Tuning a helical minibinder against a Nocardioides fructose EIIA protein

The starting design was a 90-residue minibinder that rested its first and third helices against the target, a putative fructose-specific EIIA component of the phosphotransferase system from Nocardioides.

Target sequence: MTDEQQPVTTPDLVDLHCEATDQSTVVDALLGLLEGAGRLRDADACRTDLMAREAIGSTVIPGGVAIPHARTAGVDVPTVAVLRLSEPVAWSAGAGPVDVVLGLFTPAGDSDGYLKLLAALTRSVVARLPRDLRDAGSAREAAAMVQRGVGKL

Starting design: MSEEEFIEKLWKALMRALKNPNSEKMKEVVEELRKEAKRLRKEYEKSDDPEIKRKIRKQLRQIARVLLELMEIFGVEDEELIEEIKKLQQ

In silico complex, binder last:
Amino acid sequence: MTDEQQPVTTPDLVDLHCEATDQSTVVDALLGLLEGAGRLRDADACRTDLMAREAIGSTVIPGGVAIPHARTAGVDVPTVAVLRLSEPVAWSAGAGPVDVVLGLFTPAGDSDGYLKLLAALTRSVVARLPRDLRDAGSAREAAAMVQRGVGKL
Amino acid sequence: MSEEEFIEKLWKALMRALKNPNSEKMKEVVEELRKEAKRLRKEYEKSDDPEIKRKIRKQLRQIARVLLELMEIFGVEDEELIEEIKKLQQ
């Protein structure tokens, strides 16, 4: 598995000073991170699938966190992008405000891996991950926190 | 129900257990999922439509995944449940 297994989160997938002001620009920022890290195969597919999933039910978790997630042909490997927002923003369906956003993108057709990652990420978010991310001093530190949380599967 | 709607339902069940750290809420969620799996297995056996059977098998595997995650998170060591999960994954 060594040379074909990519980490779910890398420092290039983290923005601890994100200036987005609403859900739409938060999604733009997530896609920007995916592109900059070489994870983005198709931006329109990612946006469409993520917004379609969010429409089924808000992904806000109490404590100011959203974890927008989707299976999508727009990525080739499971990926978590991390945003810490300078100001809290409103989220879908009147939910929010949130200042930590963890976007989970998984290749289409991988239902088991998707649920496994979603469950691990959710467990971490309900526990201490949001508090730890708010205190993170670097993208490297934040990426390690997230990768450790989802790697404990 | 679409696959994404079913996954959202499972995620909501997982969230209910995670937000309430006592073992009684977790047990309620596990039993809820086990009942859903039993209903789906009965539907699977009654159906002659391959597309419906394929959808149900996928749903059973998704339930199995969530049950596994709940067991690991809460440290549940229940051999009967483990065997039940293995059957759902088939």
């Amino acid at each position: 598995m060594t040379d074909e297994q990519q980490p779910v989160t890398t420092p290039d997938l983290v923005d601890l000073h994100c200036e987005a002001t609403d859900q739409s620009t938060v999604v733009d920022a997530l896609l920007g991170l995916l592109e900059g890290a070489g994870r983005l195969r198709d931006a329109d597919a990612c946006r469409t699938d993520l917004m379609a999933r969010e429409a089924i039910g808000s992904t806000v978790i109490p404590g100011g966190v959203a974890i927008p997630h989707a299976r999508t042909a727009g990525v080739d490997v499971p990926t978590v992008a991390v945003l810490r927002l300078s100001e809290p923003v409103a989220w879908s369906a009147g939910a929010g405000p949130v200042d930590v956003v963890l976007g989970l993108f998984t290749p289409a057709g991988d239902s088991d891996g998707y649920l496994k990652l979603l469950a691990a990420l959710t467990r971490s978010v309900v526990a201490r991950l949001p508090r730890d991310l708010r205190d993170a001093g670097s993208a490297r530190e934040a990426a390690a926190m997230v990768q450790r949380g989802v790697g404990k599967l | 129900m679409s696959e994404e709607e079913f996954i959202e339902k499972l995620w909501k069940a997982l969230m209910r257990a995670l937000k309430n750290p006592n073992s009684e809420k977790m047990k309620e969620v596990v039993e809820e999922l086990r009942k859903e799996a039993k209903r789906l297995r009965k539907e699977y056996e009654k159906s002659d439509d391959p597309e419906i059977k394929r959808k149900i098998r996928k749903q059973l595997r998704q339930i199995a995944r969530v049950l596994l995650e709940l067991m690991e998170i809460f440290g549940v060591e229940d051999e009967e449940l483990i065997e039940e999960i293995k059957k759902l994954q088939q």

The binder's first helix ran from target Arg71 past Ile56, His69 and Ile61 to Pro62, while also leaning on the target helix that carries Tyr114, Leu118 and Thr122. The binder's third helix lay along that same helix, from target Ser111 to Arg123. All structures and outcomes here were computed, by scoring modelled interfaces, and none was measured. Each mutant was compared with its parent, the best design up to that point. The replaced residues always belonged to the binder.

The first mutant changed Trp11 to Asp, Lys12 to Val and Glu69 to Thr. Trp11 had covered target Thr59, Ile61, Ile67, His69 and Leu118 and hydrogen-bonded to Thr122. Lys12 had no steady contact, and Glu69 had touched target Ala119. The mutant was superior by the score and became the parent. In a shifted pose, Asp11 formed a salt bridge with target Arg53 and hydrogen bonds with His69 and Tyr114. Val12 grazed target Arg53 and Ile56, and Thr69 hydrogen-bonded to target Arg123. Well-matched polar partners may have outweighed the lost aromatic surface, though no replacement could be credited alone.

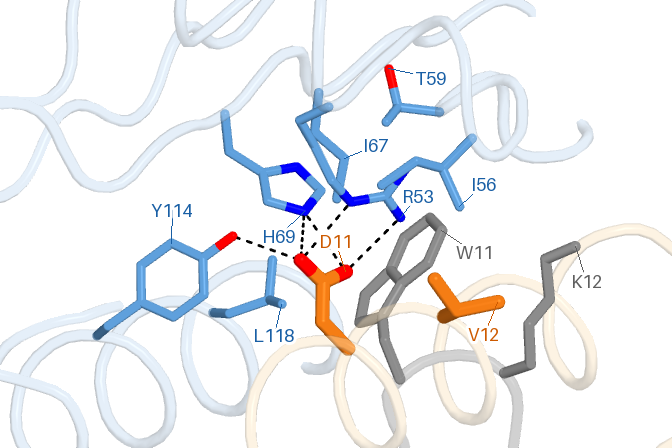
Trp11 to Asp and Lys12 to Val near target Arg53, Ile56, His69 and Tyr114, with old side chains gray, new ones orange and target residues blue. Dashes in these pictures mark polar contacts in a single prediction; some don't hold up in repeat predictions, and the text doesn't count them.

Next came Asp11 to Gly, Leu18 to Phe and Lys19 to Arg. Asp11 had held its polar network, Leu18 had touched target Thr122, and Lys19 had hydrogen-bonded to the backbone of target Ser58. These replacements were predicted to destabilize the complex. Phe18 additionally reached target Ile61 and Val126, but Arg19 lost the backbone bond. Glycine, which has no side chain and favors helices poorly, gave up the network, probably the larger cost.

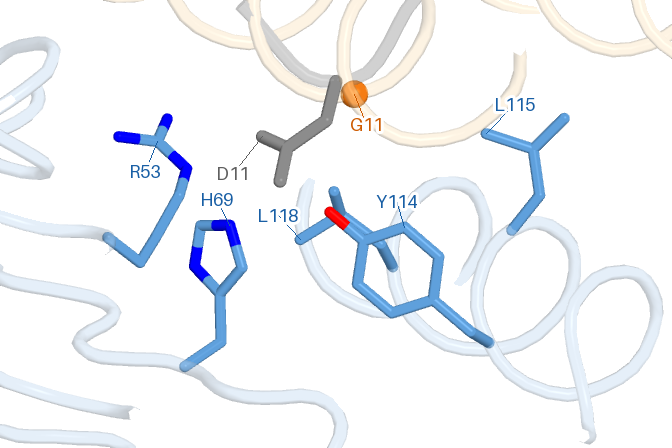
Asp11 to Gly, with target Arg53, His69 and Tyr114.

On the third helix, Arg65 was changed to Leu, Glu72 to Lys and Ile73 to Met. Arg65 had lain over target Leu115, Lys116 and Ala119, Glu72 had paired with target Arg123, and Ile73 had touched Arg123 and Val126. The score was essentially unchanged, and the parent was kept. Lys72 put like charges together, while Met73 added contact with target Thr122 and Leu65 still covered Leu115 and Lys116. Either the salt bridge mattered little or the effects cancelled.

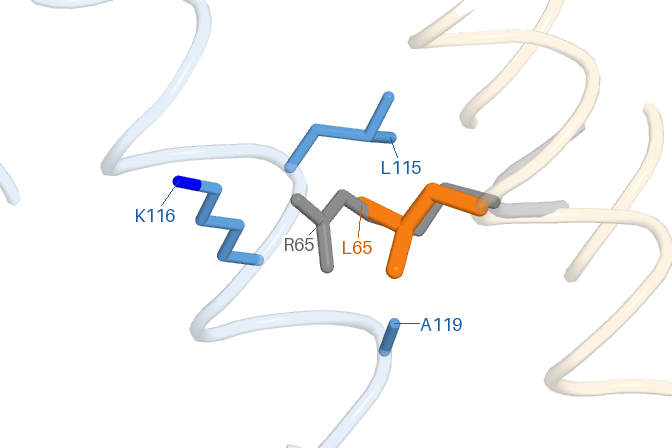
Arg65 to Leu, with target Leu115, Lys116 and Ala119.

Another mutant combined Glu3 to Leu, Val66 to Leu and Glu72 to Lys. Glu3 had hydrogen-bonded to target Ser111, Val66 had rested on target Leu115, and Glu72 had bridged to Arg123. It was far inferior by the score. Both polar links disappeared, while Leu66 still met target Leu115. Since Lys72 had been tolerated before, crowding by the larger Leu66 was a possibility, but the contacts did not explain so large a loss.

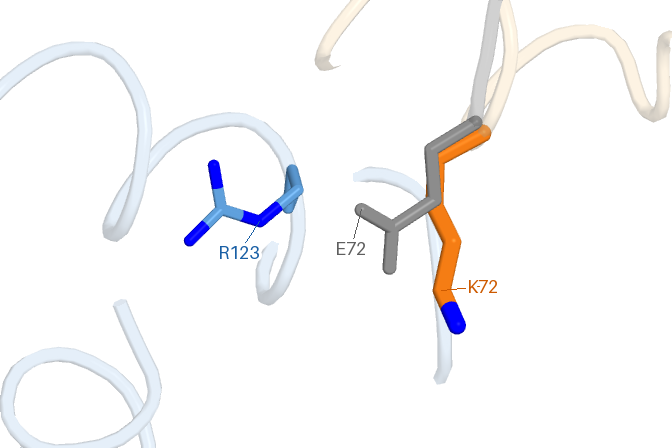
Glu72 to Lys, with target Arg123.

Ile7, which touched target Ser111 and Tyr114, was then changed to Leu, along with Met15 to Ile and Glu72 to Gln. Met15 had contacted target Ile67 and His69, and Glu72 had paired with Arg123. The predicted stability stayed about level, so the parent remained. Leu7 added contacts with target Arg71 and Leu115, Ile15 kept His69 but lost Ile67, and Gln72 touched Arg123 without a salt bridge. Conservative hydrophobic exchanges seemed acceptable here.

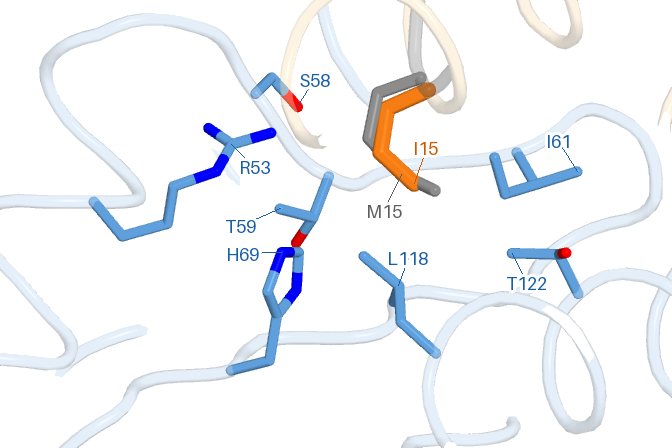
Met15 to Ile, with target Thr59, Ile61 and His69.

The following mutant carried Val12 to Asp, Met15 to Asp and Lys19 to Met. The old residues had, respectively, grazed target Arg53 and Ile56, lain against Ile67 and His69, and bonded to the Ser58 backbone. The set was predicted to destabilize the complex severely. The binder could not be placed reliably, so no new contacts could be read. Forcing a charge into the largely nonpolar site of Met15 was a plausible cause.

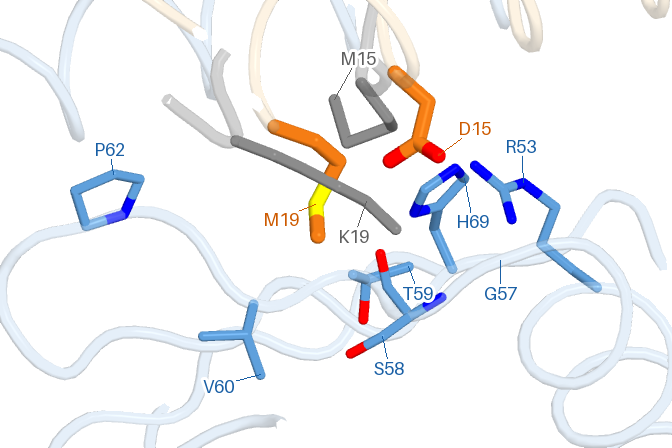
Met15 to Asp and Lys19 to Met, with target Ser58, Thr59, Val60 and His69.

Glu3 to Leu returned with Glu8 to Arg and Lys19 to Phe. Glu3 and Lys19 had hydrogen-bonded to target Ser111 and Ser58, and Glu8 had touched target Ile56. The mutant scored about the same as the parent and was set aside. Leu3 made no lasting contact, Arg8 stayed on target Ile56, and Phe19 spread over target Ser58, Val60 and Ala95, perhaps offsetting the lost bonds. With Leu3 also tolerated, Leu66 became the likelier suspect in the earlier loss.

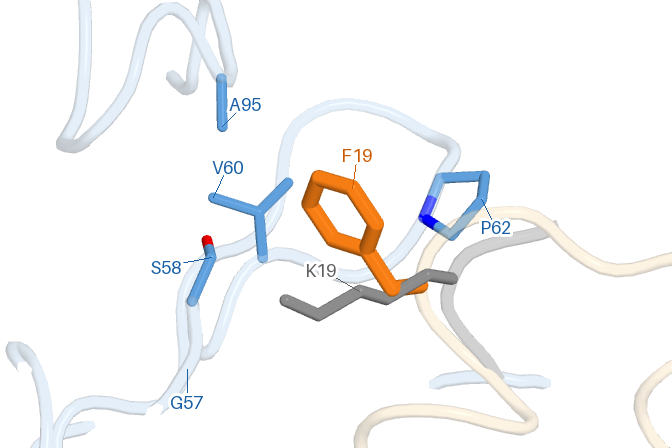
Lys19 to Phe, with target Ser58, Val60 and Ala95.

Lys19 to Asn was then combined with Gln59 to Arg and Arg65 to Leu. Lys19 had bonded to the target Ser58 backbone, Gln59 had no regular partner, and Arg65 had covered target Leu115, Lys116 and Ala119. This combination was predicted to stabilize the complex, and it became the new parent. Asn19 hydrogen-bonded to the backbone of both target Ser58 and Val60, a role suited to its short amide. Leu65 kept the old contacts without placing a positive charge near target Lys116, and Arg59 made no steady contact. Because Leu65 had already appeared in a neutral mutant, Asn19 was the likelier contributor, though it was never tested alone.

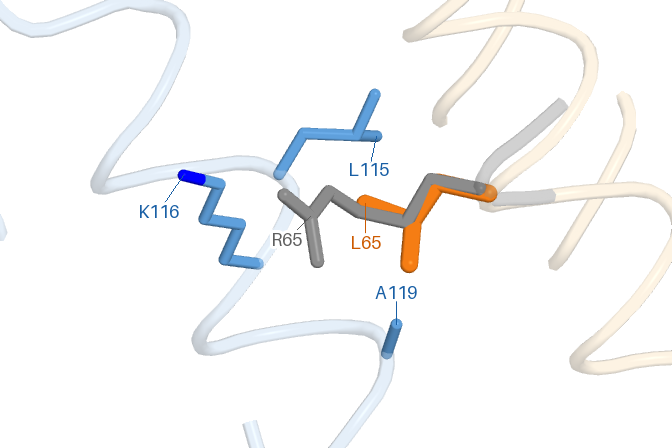
Arg65 to Leu, with target Leu115, Lys116 and Ala119.

The next replacements were Leu14 to Phe, Asn20 to Thr and Lys58 to Arg. Leu14 had touched target Leu118, Asn20 had brushed target Pro62, and Lys58 had paired with target Asp112. The score hardly moved, and the parent stood. Thr20 and Arg58 preserved the old contacts. Phe14 extended to target Ala119 and Thr122, but Leu10, Asp11 and Leu18 of the binder each lost some packing, suggesting that the ring gained surface at its neighbors' expense.

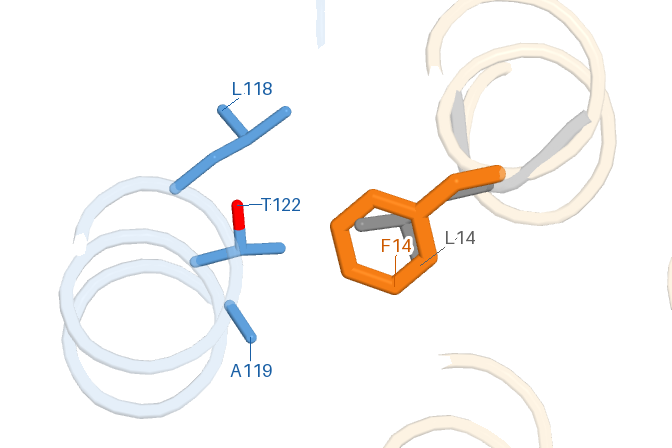
Leu14 to Phe, with target Leu118, Ala119 and Thr122.

Leu14 to Phe and Asn20 to Thr, at the positions facing target Leu118 and Pro62, were also tried with Glu31 to Lys, away from the interface on the second helix. No appreciable change in stability was predicted. Lys31 remained out of contact, and Phe14 again widened its reach while Asp11 and Leu18 lost packing, consistent with the same exchange.

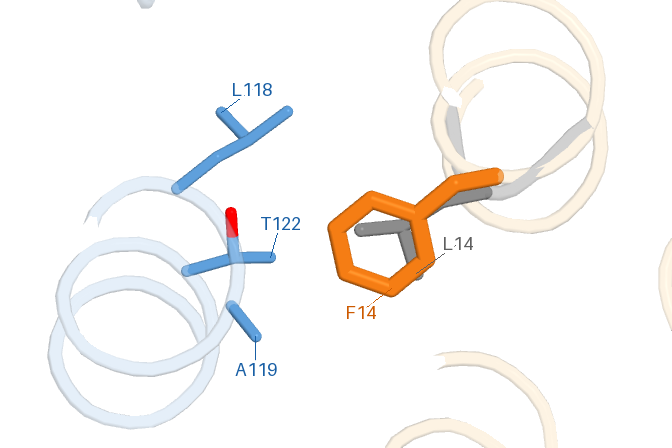
Leu14 to Phe, beside target Leu118, Ala119 and Thr122.

A further mutant changed Glu3 to Lys, Glu4 to Leu and Leu18 to Asp. Glu3 and Glu4 had hydrogen-bonded to target Ser111 and Arg71, the latter through backbone, and Leu18 had sat against target Ile61 and Thr122. By the score, it was greatly inferior. Lys3 and Asp18 had no steady partners, Leu4 moved to target Ile56, and Asn19 lost its bond to target Ser58. A carboxylate was probably a poor substitute for leucine on this hydrophobic patch.

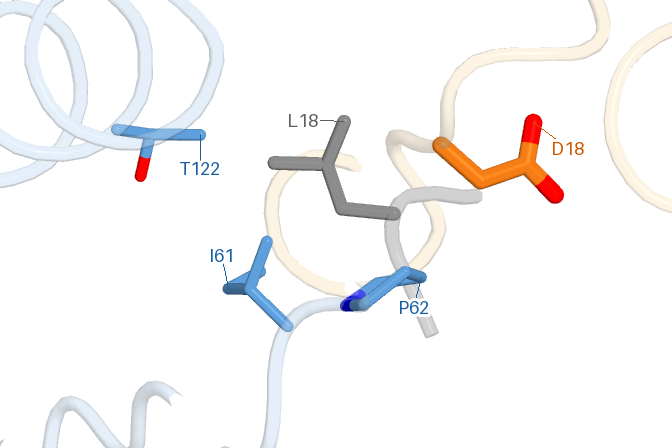
Leu18 to Asp, with target Ile61, Pro62 and Thr122.

Glu8 to Asp and Lys27 to Glu were then paired with Leu14 to Phe. Glu8 had touched target Ile56, Leu14 had touched target Leu118, and Lys27 had been clear of the interface. The result was comparable to the parent by the score and was not carried forward. Asp8 added a salt bridge with target Arg71, Glu27 made no contact, and Phe14 again gained packing as its neighbors lost it. Extra contacts evidently did not guarantee a predicted gain.

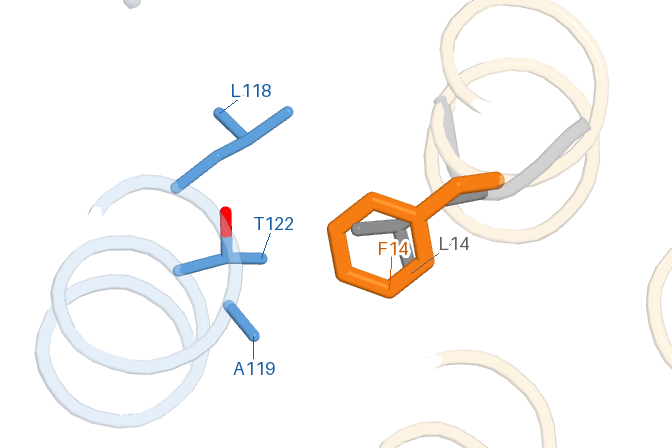
Leu14 to Phe, shown with target Leu118, Ala119 and Thr122.

Asp11 to Leu, Asn19 to Glu and Leu65 to Gly came next. Asp11 had engaged target Arg53, His69 and Tyr114, Asn19 the loop backbone at target Ser58 and Val60, and Leu65 target Leu115, Lys116 and Ala119. A large destabilization was predicted. Leu11 made only nonpolar contacts, with target Tyr114, Leu115 and Leu118. Glu19 merely skimmed target Pro62, and Gly65 lost its hold entirely. Any of these losses could have contributed.

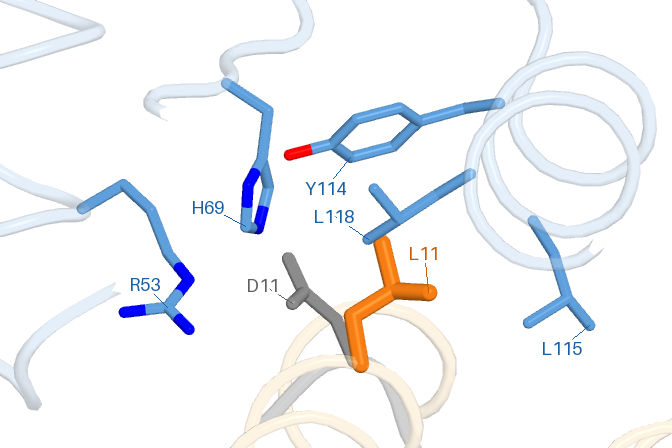
Asp11 to Leu, with target Arg53, His69, Tyr114 and Leu118.

Another set changed Leu10 to Val, Val12 to Ala and Leu18 to Met, at positions that had touched target Leu115, Ile56, and Ile61 with Thr122, respectively. This mutant was far inferior by the score. Val10 still met target Leu115, and Met18 additionally reached target Ile67, Val125 and Val126. However, Ala12 and Glu8 both lost target Ile56, and Asp11 and Met15 lost some packing. The first helix may have been seated less well, although the contacts only partly explained the drop.

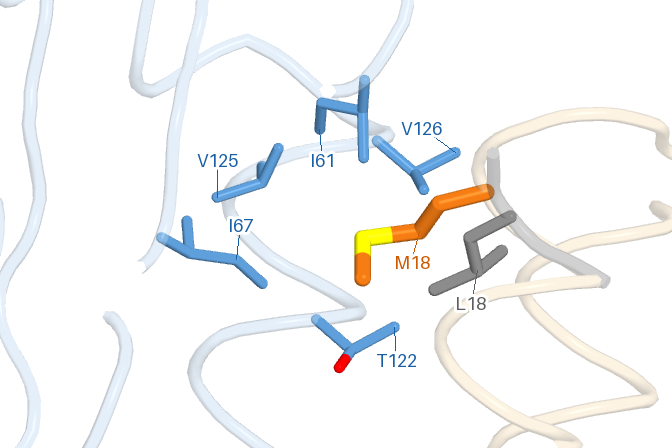
Leu18 to Met, with target Ile61, Ile67, Thr122, Val125 and Val126.

Asp11 to Leu was also tested with Val12 to Lys and Asn19 to Lys. The old residues had supplied the network around target Arg53, contact with target Ile56, and the bonds to target Ser58 and Val60. The complex was predicted to be strongly destabilized. Lys12 kept Ile56 and Lys19 kept only the Ser58 bond, while Leu11 lost target Arg53 and His69. Both lysines had been present in the starting design, so suspicion fell mainly on leucine, which could make none of aspartate's side-chain bonds.

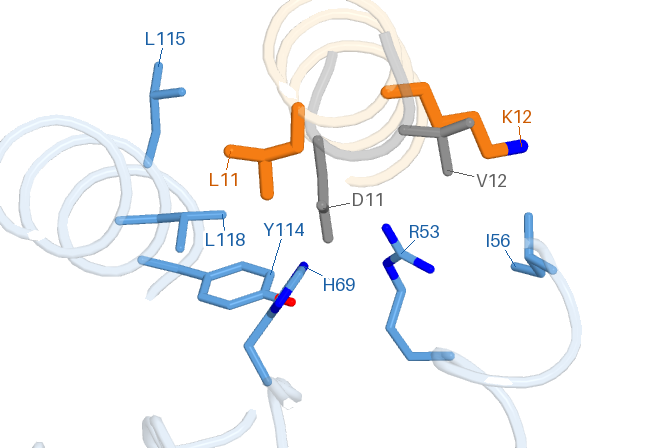
Asp11 to Leu and Val12 to Lys, with target Arg53, Ile56, His69 and Tyr114.

Asp11 to Lys was combined with Leu18 to Val and Ile73 to Ala. Asp11 had bound target Arg53, His69 and Tyr114, Leu18 had touched target Ile61 and Thr122, and Ile73 had spanned target Thr122, Arg123 and Val126. The mutant was inferior by the score. Lys11 touched only target Leu115 and Leu118, Val18 kept its partners, and Ala73 retained just Val126. Reversing the charge near target Arg53 and trimming the packing were both likely costs.

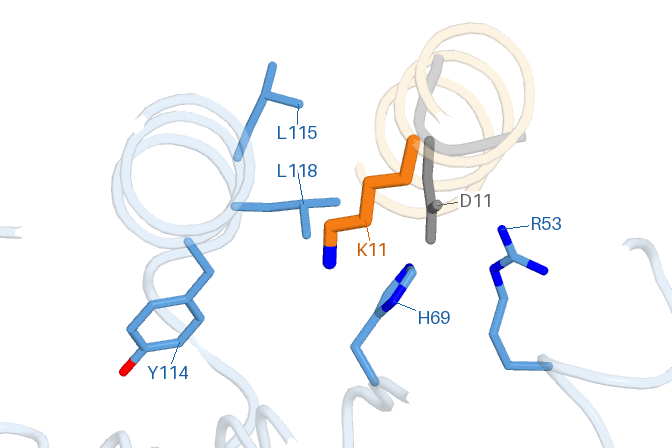
Asp11 to Lys, with target Arg53, His69, Leu115 and Leu118.

The best design overall was therefore the mutant that introduced Asn19. It carried Trp11 to Asp, Lys12 to Val, Lys19 to Asn, Gln59 to Arg, Arg65 to Leu and Glu69 to Thr. It was superior to the starting design by the score, and its interface was modelled with confidence.

Final design: MSEEEFIEKLDVALMRALNNPNSEKMKEVVEELRKEAKRLRKEYEKSDDPEIKRKIRKRLRQIALVLLTLMEIFGVEDEELIEEIKKLQQ

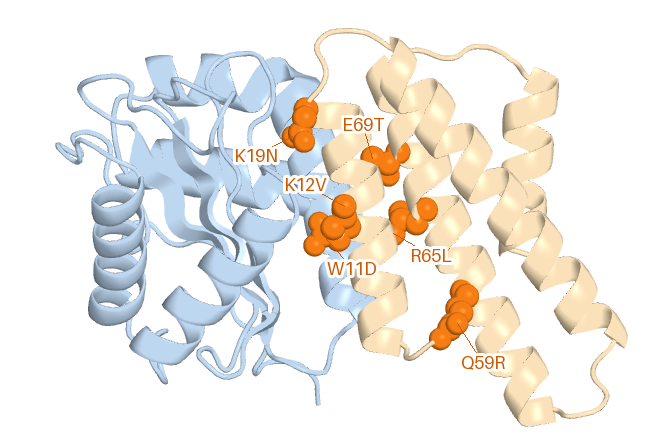
The whole final complex, with the target pale blue, the binder pale orange and side chains that differ from the start as orange spheres.

For this target, the predictions favored polar anchors set among medium-sized hydrophobic residues, although replacements always came in groups and individual roles remained inferences. On the binder's first helix, they favored aspartate at 11 for target Arg53, His69 and Tyr114, and asparagine at 19 for the backbone of target Ser58 and Val60. Around these belonged valine at 12 against target Ile56, methionine or isoleucine at 15 near target His69, and leucine at 18 on target Ile61 and Thr122. On the third helix, the favored set was Leu65 and Val66 over target Leu115, Thr69 bonding to target Arg123, and a sizeable nonpolar residue at 73. Positions 8 and 14 accepted other side chains without predicted gain, and the salt bridge from Glu72 seemed dispensable. The changes to avoid, as judged from the mutants containing them, were giving up Asp11 or Leu18, placing aspartate at 12 or 15, enlarging Val66, and cutting positions 12, 65 or 73 down to alanine or glycine.